Substitutions in an antibody Fv designed against Pcc1

A proline closes a leucine-rich stretch of strand near the N terminus of our target, the transcription factor Pcc1 from Ordospora.

Target sequence: MVFKALLELPCESPELVSIAICNEDAEVNKANVEYSHHDNHIVINLSAHRAKDLSRAINAILSRFRLCTETVEMCKSLQK

Starting Fv: VH: EVQLVQSGPELKKPGASVKVSCKASGYTFTSYIMNWVRQAPGQGLEWMGWIFTNTGEPTYADDFKGRFVFSLDTSVSTAYLQISSLKAEDTAVYYCERSAYTSNWGQGTLVTVSS VL: DIQVTQSPSSLSASVGDRVTITCITSTDVFGMLNWYQQKPGKVPKLLISGASKLQPGVPSRFSGSGSGTDFTLTISSLQPEDVATYYCLQTIFLPKTFGQGTKVEIK

Predicted starting complex, target first:
Amino acid sequence: MVFKALLELPCESPELVSIAICNEDAEVNKANVEYSHHDNHIVINLSAHRAKDLSRAINAILSRFRLCTETVEMCKSLQK
Amino acid sequence: EVQLVQSGPELKKPGASVKVSCKASGYTFTSYIMNWVRQAPGQGLEWMGWIFTNTGEPTYADDFKGRFVFSLDTSVSTAYLQISSLKAEDTAVYYCERSAYTSNWGQGTLVTVSS
Amino acid sequence: DIQVTQSPSSLSASVGDRVTITCITSTDVFGMLNWYQQKPGKVPKLLISGASKLQPGVPSRFSGSGSGTDFTLTISSLQPEDVATYYCLQTIFLPKTFGQGTKVEIK
Repeated sequence: MVFKALLELPCESPELVSIAICNEDAEVNKANVEYSHHDNHIVINLSAHRAKDLSRAINAILSRFRLCTETVEMCKSLQK
Repeated sequence: EVQLVQSGPELKKPGASVKVSCKASGYTFTSYIMNWVRQAPGQGLEWMGWIFTNTGEPTYADDFKGRFVFSLDTSVSTAYLQISSLKAEDTAVYYCERSAYTSNWGQGTLVTVSS
Repeated sequence: DIQVTQSPSSLSASVGDRVTITCITSTDVFGMLNWYQQKPGKVPKLLISGASKLQPGVPSRFSGSGSGTDFTLTISSLQPEDVATYYCLQTIFLPKTFGQGTKVEIK
């Protein structure tokens, strides 16, 4: 049985953010994760054989996304 | 100014096919997912699925696997919804929608299936 | 599939009333819940993304809150132009699922 999730994350700097969150670690490595990005959002297609592995991957990615977007917003604020 | 302009209303008989177009302008077409949403008369909104515009790979909700086909022509920045073997219950307004910081909707295409 | 249950299905209120619409999801959707407004005869319009992020051009009387499985759209002071059907949408799990809608009317 394959569990699937899709994250569509609005993002002003999707290239930079996708690089920052596109890391393999133990929680994400137990899921199949496919990243794509467009000018204003990142799309992450996840699948896993266990629901808990999917949930862990989602939480890990969302935590990295939040941290990364906060950092980018801070940097843009300082440039202004 | 992002615009999604859909093809006009269709009146079809059961068993026929229809192809709804959604022409995008005002942005880089291949940089955004295109969603399709259905609304039967007097009913709520129903997500049908989406298509990645950079690869052409579609994803369908279960109720739309089979007779419903999403496609693209990136040379004219256009997404398509094709419905084959039309049934009366396919009567609905079909929307294309681009999600980004702003949500942009096509004006909707009414497909009416009547004997 | 994730079940998304909106309540109430319809409501009638006076101009100036505080209106609250609730969406409950069958599993944690990690704050990935949008609110849409559809006025009669019009296309849907995104009001709030990510549970609480107000979209540009949307009046500040609209607000969203919630986390986990429980989400709320609030209209702090109902106006005549707010007559519409409101939908929530969870966006994280396939298939994306709309709530059934809440029809808001003026008494």

Every structure and outcome here comes from computation rather than experiment. Binder residues carry H: for the heavy chain or L: for the light, and target residues have no prefix. Numbering is sequential along each chain, not by an antibody scheme. Each variant is made from the running best and compared with it, beginning with the starting Fv.

1. Does H:Tyr32Ala + L:Phe30Leu + L:Leu94Ser weaken or strengthen the association with the target? It is predicted to weaken it. Side chains shrink in CDR-H1, CDR-L1 and CDR-L3, giving up nonpolar surface. Neither the start nor this variant can be placed reliably on the target, so we cannot blame any one substitution or contact.

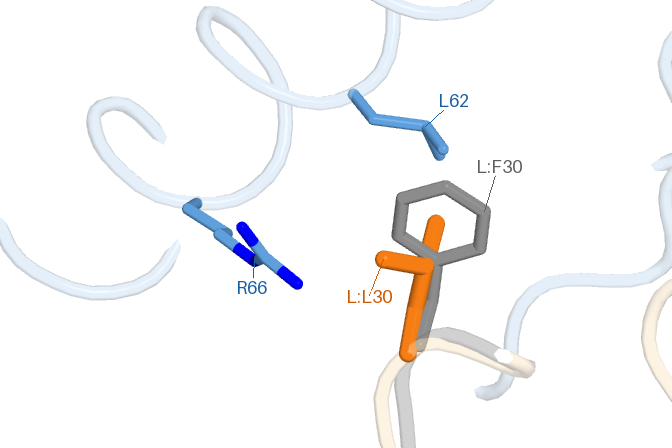
L:Phe30Leu near Leu62 and Arg66, with the old side chain gray, the new one orange and target residues blue. In every panel, a dashed line is a polar contact in that particular model; the text counts only contacts that most of the models share.

2. Is L:Ile92Gly likely to be harmful to binding? Yes, it is predicted to be. Glycine removes a branched side chain from CDR-L3 and may loosen the loop, though the binding geometry remains too uncertain to tell.

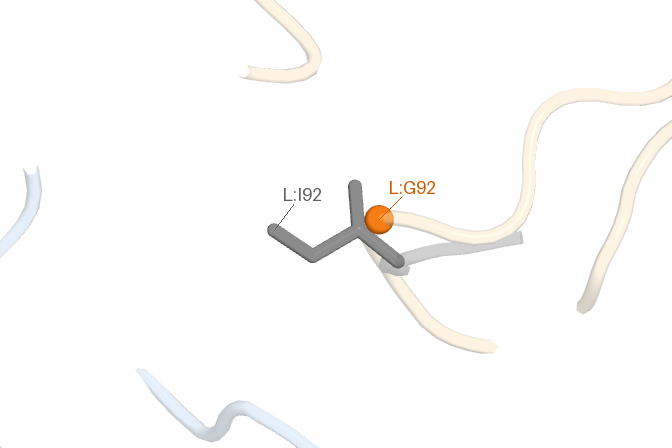
L:Ile92Gly, with no target residue near enough to be drawn.

3. Which direction does the affinity move with L:Phe93Leu? Downward, by prediction. This CDR-L3 position stays hydrophobic but loses its ring. Size or flatness may matter, but we have no trustworthy contacts to check.

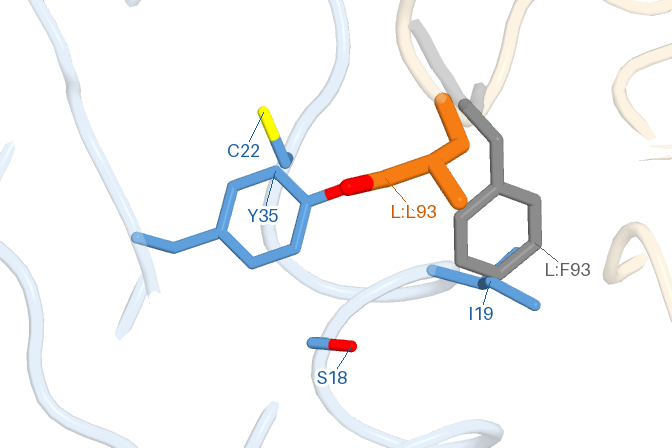
L:Phe93Leu with Ser18, Ile19, Cys22 and Tyr35.

4. Does L:Phe30Thr weaken or strengthen the association? The computed association weakens. A small polar side chain replaces an aromatic one in CDR-L1, and the complex is still too poorly defined to supply a reason.

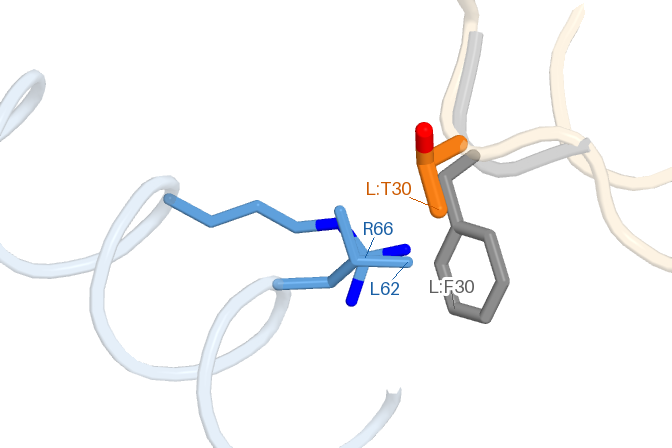
L:Phe30Thr beside Leu62 and Arg66.

5. Is L:Ile92Trp likely to harm binding? Yes, harm is expected. Both enlarging and removing this CDR-L3 side chain have now fared worse, which suggests a preference for intermediate size, although no dependable contacts support that. The start remains the running best.

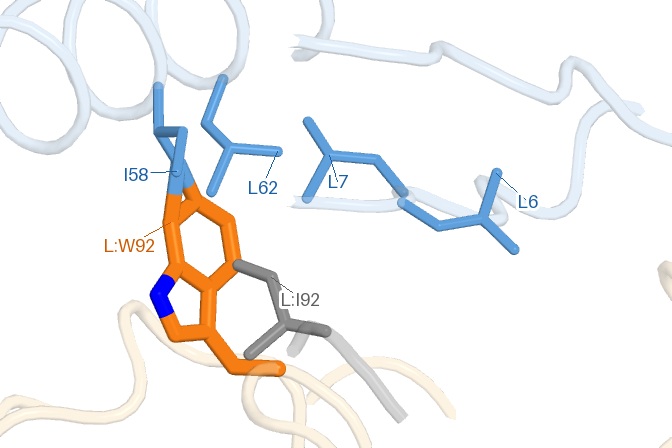
L:Ile92Trp among Leu6, Leu7, Ile58 and Leu62.

6. Which way does the affinity move with H:Tyr101Trp? Sharply upward, in the prediction. The Fv now takes a credible position on the target, with the CDR-H3 tryptophan lying against Pro10 and hydrogen bonding to the backbone of Glu8. An indole offers a broad face for a proline ring and an NH for a backbone carbonyl, which plausibly anchors the loop. This variant becomes the running best.

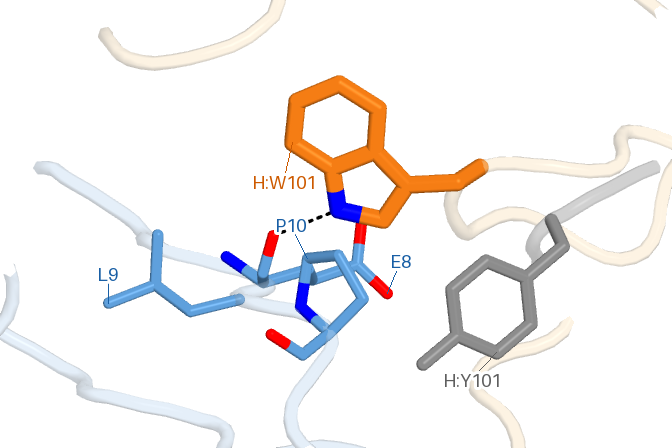
H:Tyr101Trp alongside Glu8, Leu9 and Pro10.

7. Does L:Phe30Thr weaken or strengthen the association in this new background? It greatly weakens the modelled association. Now we can see what is given up: in the running best, L:Phe30 rests on a target helix, across Ser55, Ile58, Asn59 and Leu62. Threonine is probably too short to cover that surface, and the variant has no reliable placement.

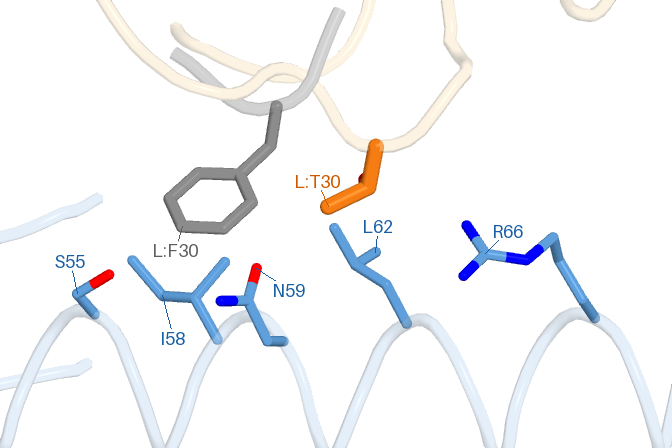
L:Phe30Thr with Ser55, Ile58, Asn59, Leu62 and Arg66.

8. Is L:Phe30Tyr likely to be harmful? Yes, predicted binding suffers badly. Tyrosine keeps contact with Ile58, Asn59 and Leu62 and adds a hydrogen bond to Asn59, but it leaves Ser55 and the Fv shifts. Across the interface, H:Ser31 trades His38 and His41 for Asp39 and Asn40, and H:Tyr32 loses its hydrogen bond to Asn40. Accommodating the hydroxyl seems to cost more than the new bonds repay.

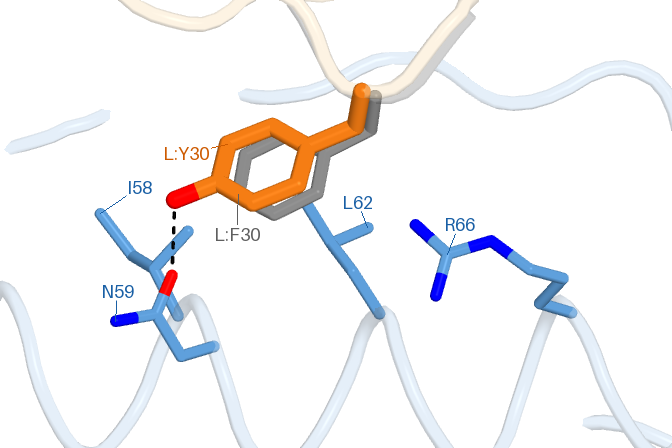
L:Phe30Tyr next to Ile58, Asn59, Leu62 and Arg66.

9. Which direction does the affinity take with L:Met32Phe? The computed affinity rises. Methionine in CDR-L1 touches Leu7 on the strand and Leu62 on the helix; phenylalanine keeps both and also reaches Leu9. A rigid ring probably fills this leucine-lined patch better than a flexible chain does. The substitution joins H:Tyr101Trp in the running best.

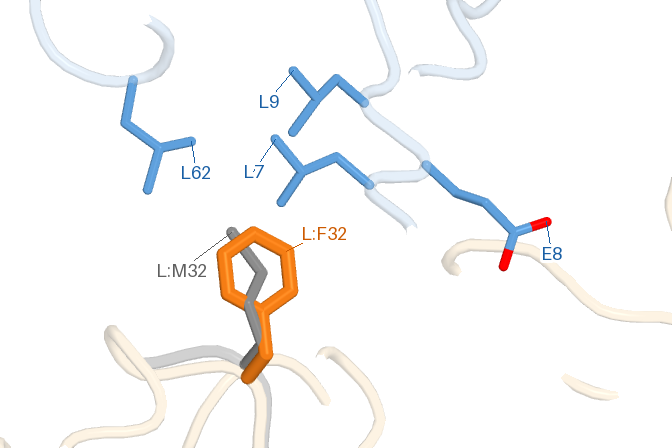
L:Met32Phe with Leu7, Glu8, Leu9 and Leu62.

10. Does H:Ser31Asp + H:Trp101Phe + L:Ile92Val weaken or strengthen the association? It is predicted to weaken it severely. In the running best, H:Trp101 lies against Pro10, Asn40 and His41; phenylalanine loses His41 and meets Cys11 and Glu12. L:Ile92 pairs backbone to backbone with Leu6 and touches Leu7 and Ile58, whereas valine pairs with Glu8 and touches Leu62. In CDR-H1, the new aspartate leaves serine's partners, His38 and His41, for a backbone bond to Asn40 and contact with the like-charged Asp39. The binder appears to slip along the strand, but we cannot assign that to one substitution.

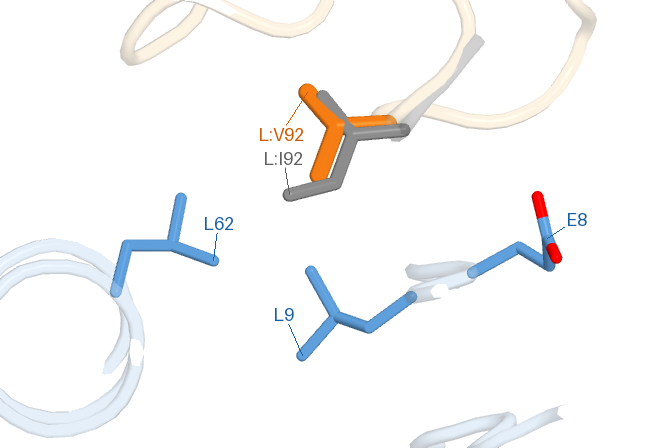
L:Ile92Val near Glu8, Leu9 and Leu62.

11. Is H:Thr30Ile + L:Phe32Tyr + L:Phe93Tyr likely to harm binding? Yes, and the predicted harm is large. The Fv no longer settles convincingly on the target. Beforehand, H:Thr30 only grazes His38, while L:Phe32 sits among leucines and L:Phe93 meets Ala5, Leu54 and Ile58. Hydroxyls in those nonpolar surroundings are the natural suspects, though this variant does not separate the three changes.

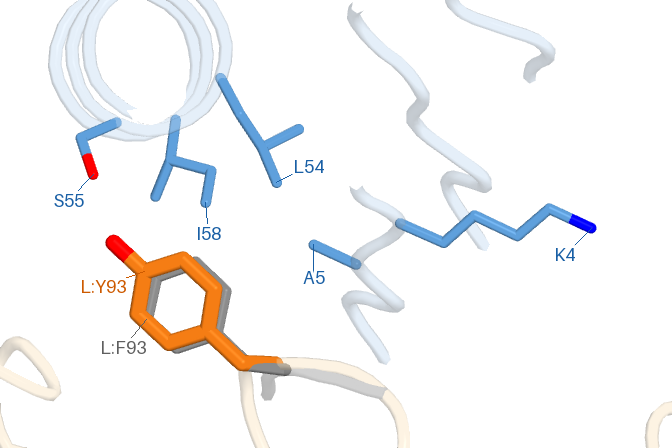
L:Phe93Tyr with Lys4, Ala5, Leu54, Ser55 and Ile58.

12. Where does the affinity go when L:Ile92Gly is made in the present running best? Steeply downward, as modelled, and the binding geometry becomes uncertain. Glycine could in principle keep the backbone hydrogen bond to Leu6, but it has nothing to set against Leu7 and Ile58. The isoleucine side chain may both bury that surface and steady the backbone for pairing.

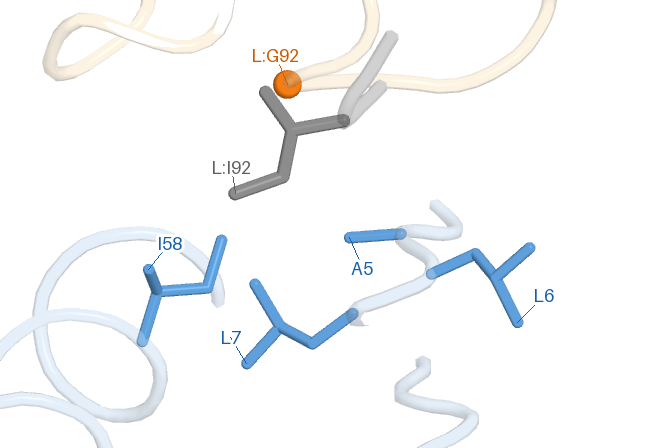
L:Ile92Gly beside Ala5, Leu6, Leu7 and Ile58.

13. Does H:Ser31Asp + H:Ala100Ser + L:Leu94Val weaken or strengthen the association? It strengthens the predicted association. H:Asp31 retains serine's contact with His38 and its backbone bond to His41, and adds a hydrogen bond to His38, despite the negative charge of Asp39 nearby. H:Ser100 only brushes Glu8, as alanine does, and L:Val94 preserves leucine's packing and backbone pairing with Lys4. The histidine bond is a plausible source of the gain, but it is not tested alone. Aspartate also appears in variant 10, so the company it keeps matters. All three substitutions are carried forward.

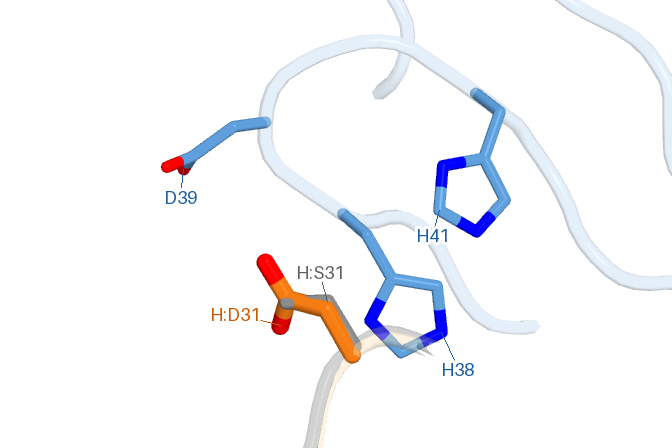
H:Ser31Asp with His38, Asp39 and His41.

14. Is H:Phe52Tyr likely to be harmful to binding? No, it is predicted to be about neutral. This CDR-H2 ring leaves Leu6 to touch and hydrogen bond with Asn45. H:Ile33 also loses Leu6, while L:Val94 picks up Ala5. The gains seem to offset the lost hydrophobic contact, and the running best keeps phenylalanine.

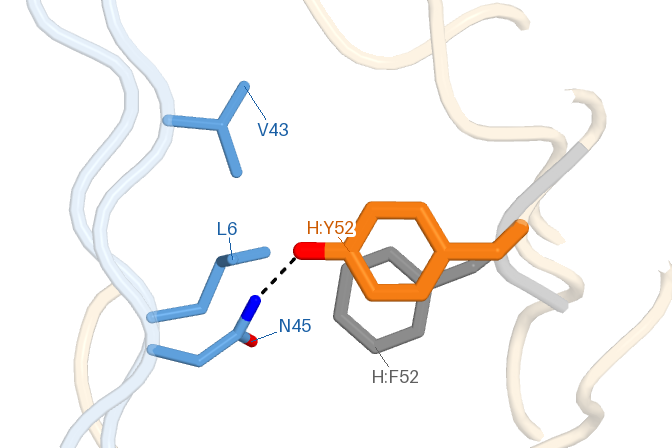
H:Phe52Tyr near Leu6, Val43 and Asn45.

15. Which direction does the affinity move with L:Phe93His? Far downward, by computation, with no dependable placement left. Histidine is aromatic, but smaller and more polar than phenylalanine. The side chains of Ala5, Leu54 and Ile58 offer its nitrogens no partners, so burying it there is probably costly.

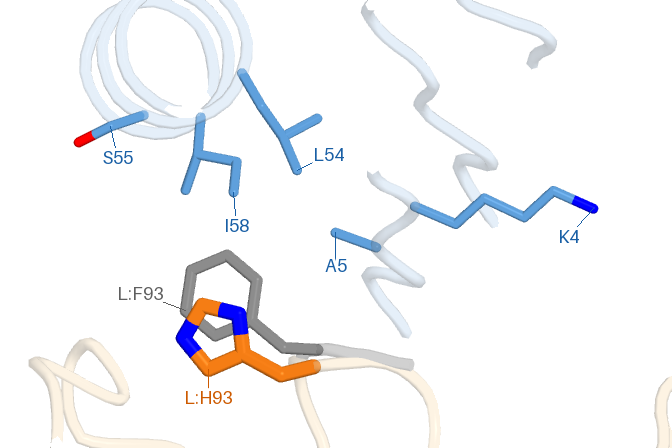
L:Phe93His among Lys4, Ala5, Leu54, Ser55 and Ile58.

16. Does L:Phe93Val weaken or strengthen the association? A large weakening is predicted, and again the complex is ill defined. Valine is nonpolar but probably cannot reach from Ala5 to Leu54 and Ile58 as the ring does. Together with leucine in variant 3, it suggests that hydrophobicity alone is not enough here.

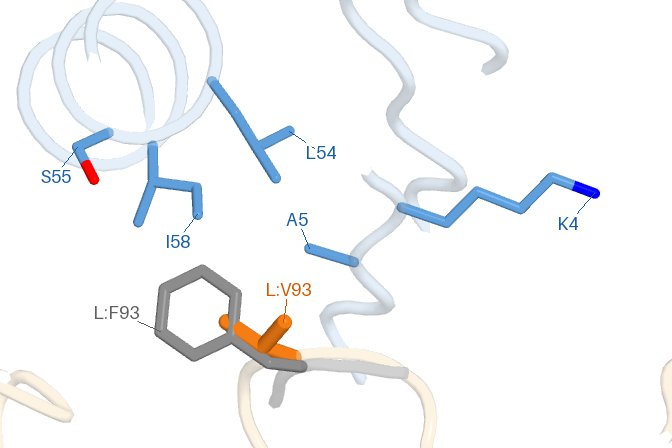
L:Phe93Val with Lys4, Ala5, Leu54, Ser55 and Ile58.

The overall best is variant 13, which carries H:Ser31Asp + H:Ala100Ser + H:Tyr101Trp + L:Met32Phe + L:Leu94Val. It is predicted to bind far better than the start, through a confidently modelled interface.

Its sequence: VH: EVQLVQSGPELKKPGASVKVSCKASGYTFTDYIMNWVRQAPGQGLEWMGWIFTNTGEPTYADDFKGRFVFSLDTSVSTAYLQISSLKAEDTAVYYCERSSWTSNWGQGTLVTVSS VL: DIQVTQSPSSLSASVGDRVTITCITSTDVFGFLNWYQQKPGKVPKLLISGASKLQPGVPSRFSGSGSGTDFTLTISSLQPEDVATYYCLQTIFVPKTFGQGTKVEIK

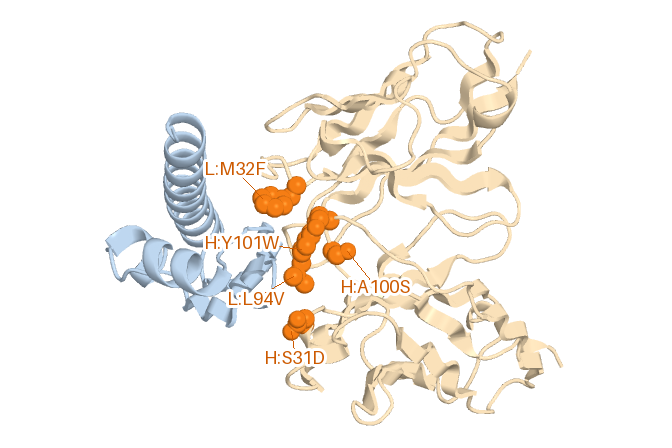
The whole final complex, with the target pale blue, the binder pale orange and side chains that differ from the start as orange spheres.

So what does this target want from a binder? The predictions favor hydrophobic coverage where its N-terminal strand meets the helix. That means phenylalanine at L:30 over Ile58 and Leu62, at L:32 among Leu7, Leu9 and Leu62, and at L:93 against Ala5, Leu54 and Ile58. They also favor a CDR-L3 backbone paired with Lys4 and Leu6, with isoleucine at L:92, while either valine or leucine maintains the pairing at L:94.

On the heavy chain, the predictions favor tryptophan at H:101 against Pro10, the only single substitution to bring a large gain. H:Ile33, H:Trp50 and H:Phe52 cover Leu6, with tyrosine tolerated at H:52. Polar side chains complete the site: H:Ser99 bonds to Glu8, H:Tyr32 to Asn40, and H:Asp31, favored only as part of a combination, to His38.

The same predictions argue against smaller or more polar replacements for L:Phe30 and L:Phe93, against glycine or tryptophan at L:92, and against gaining a hydrogen bond at the price of shifting the rest of the interface.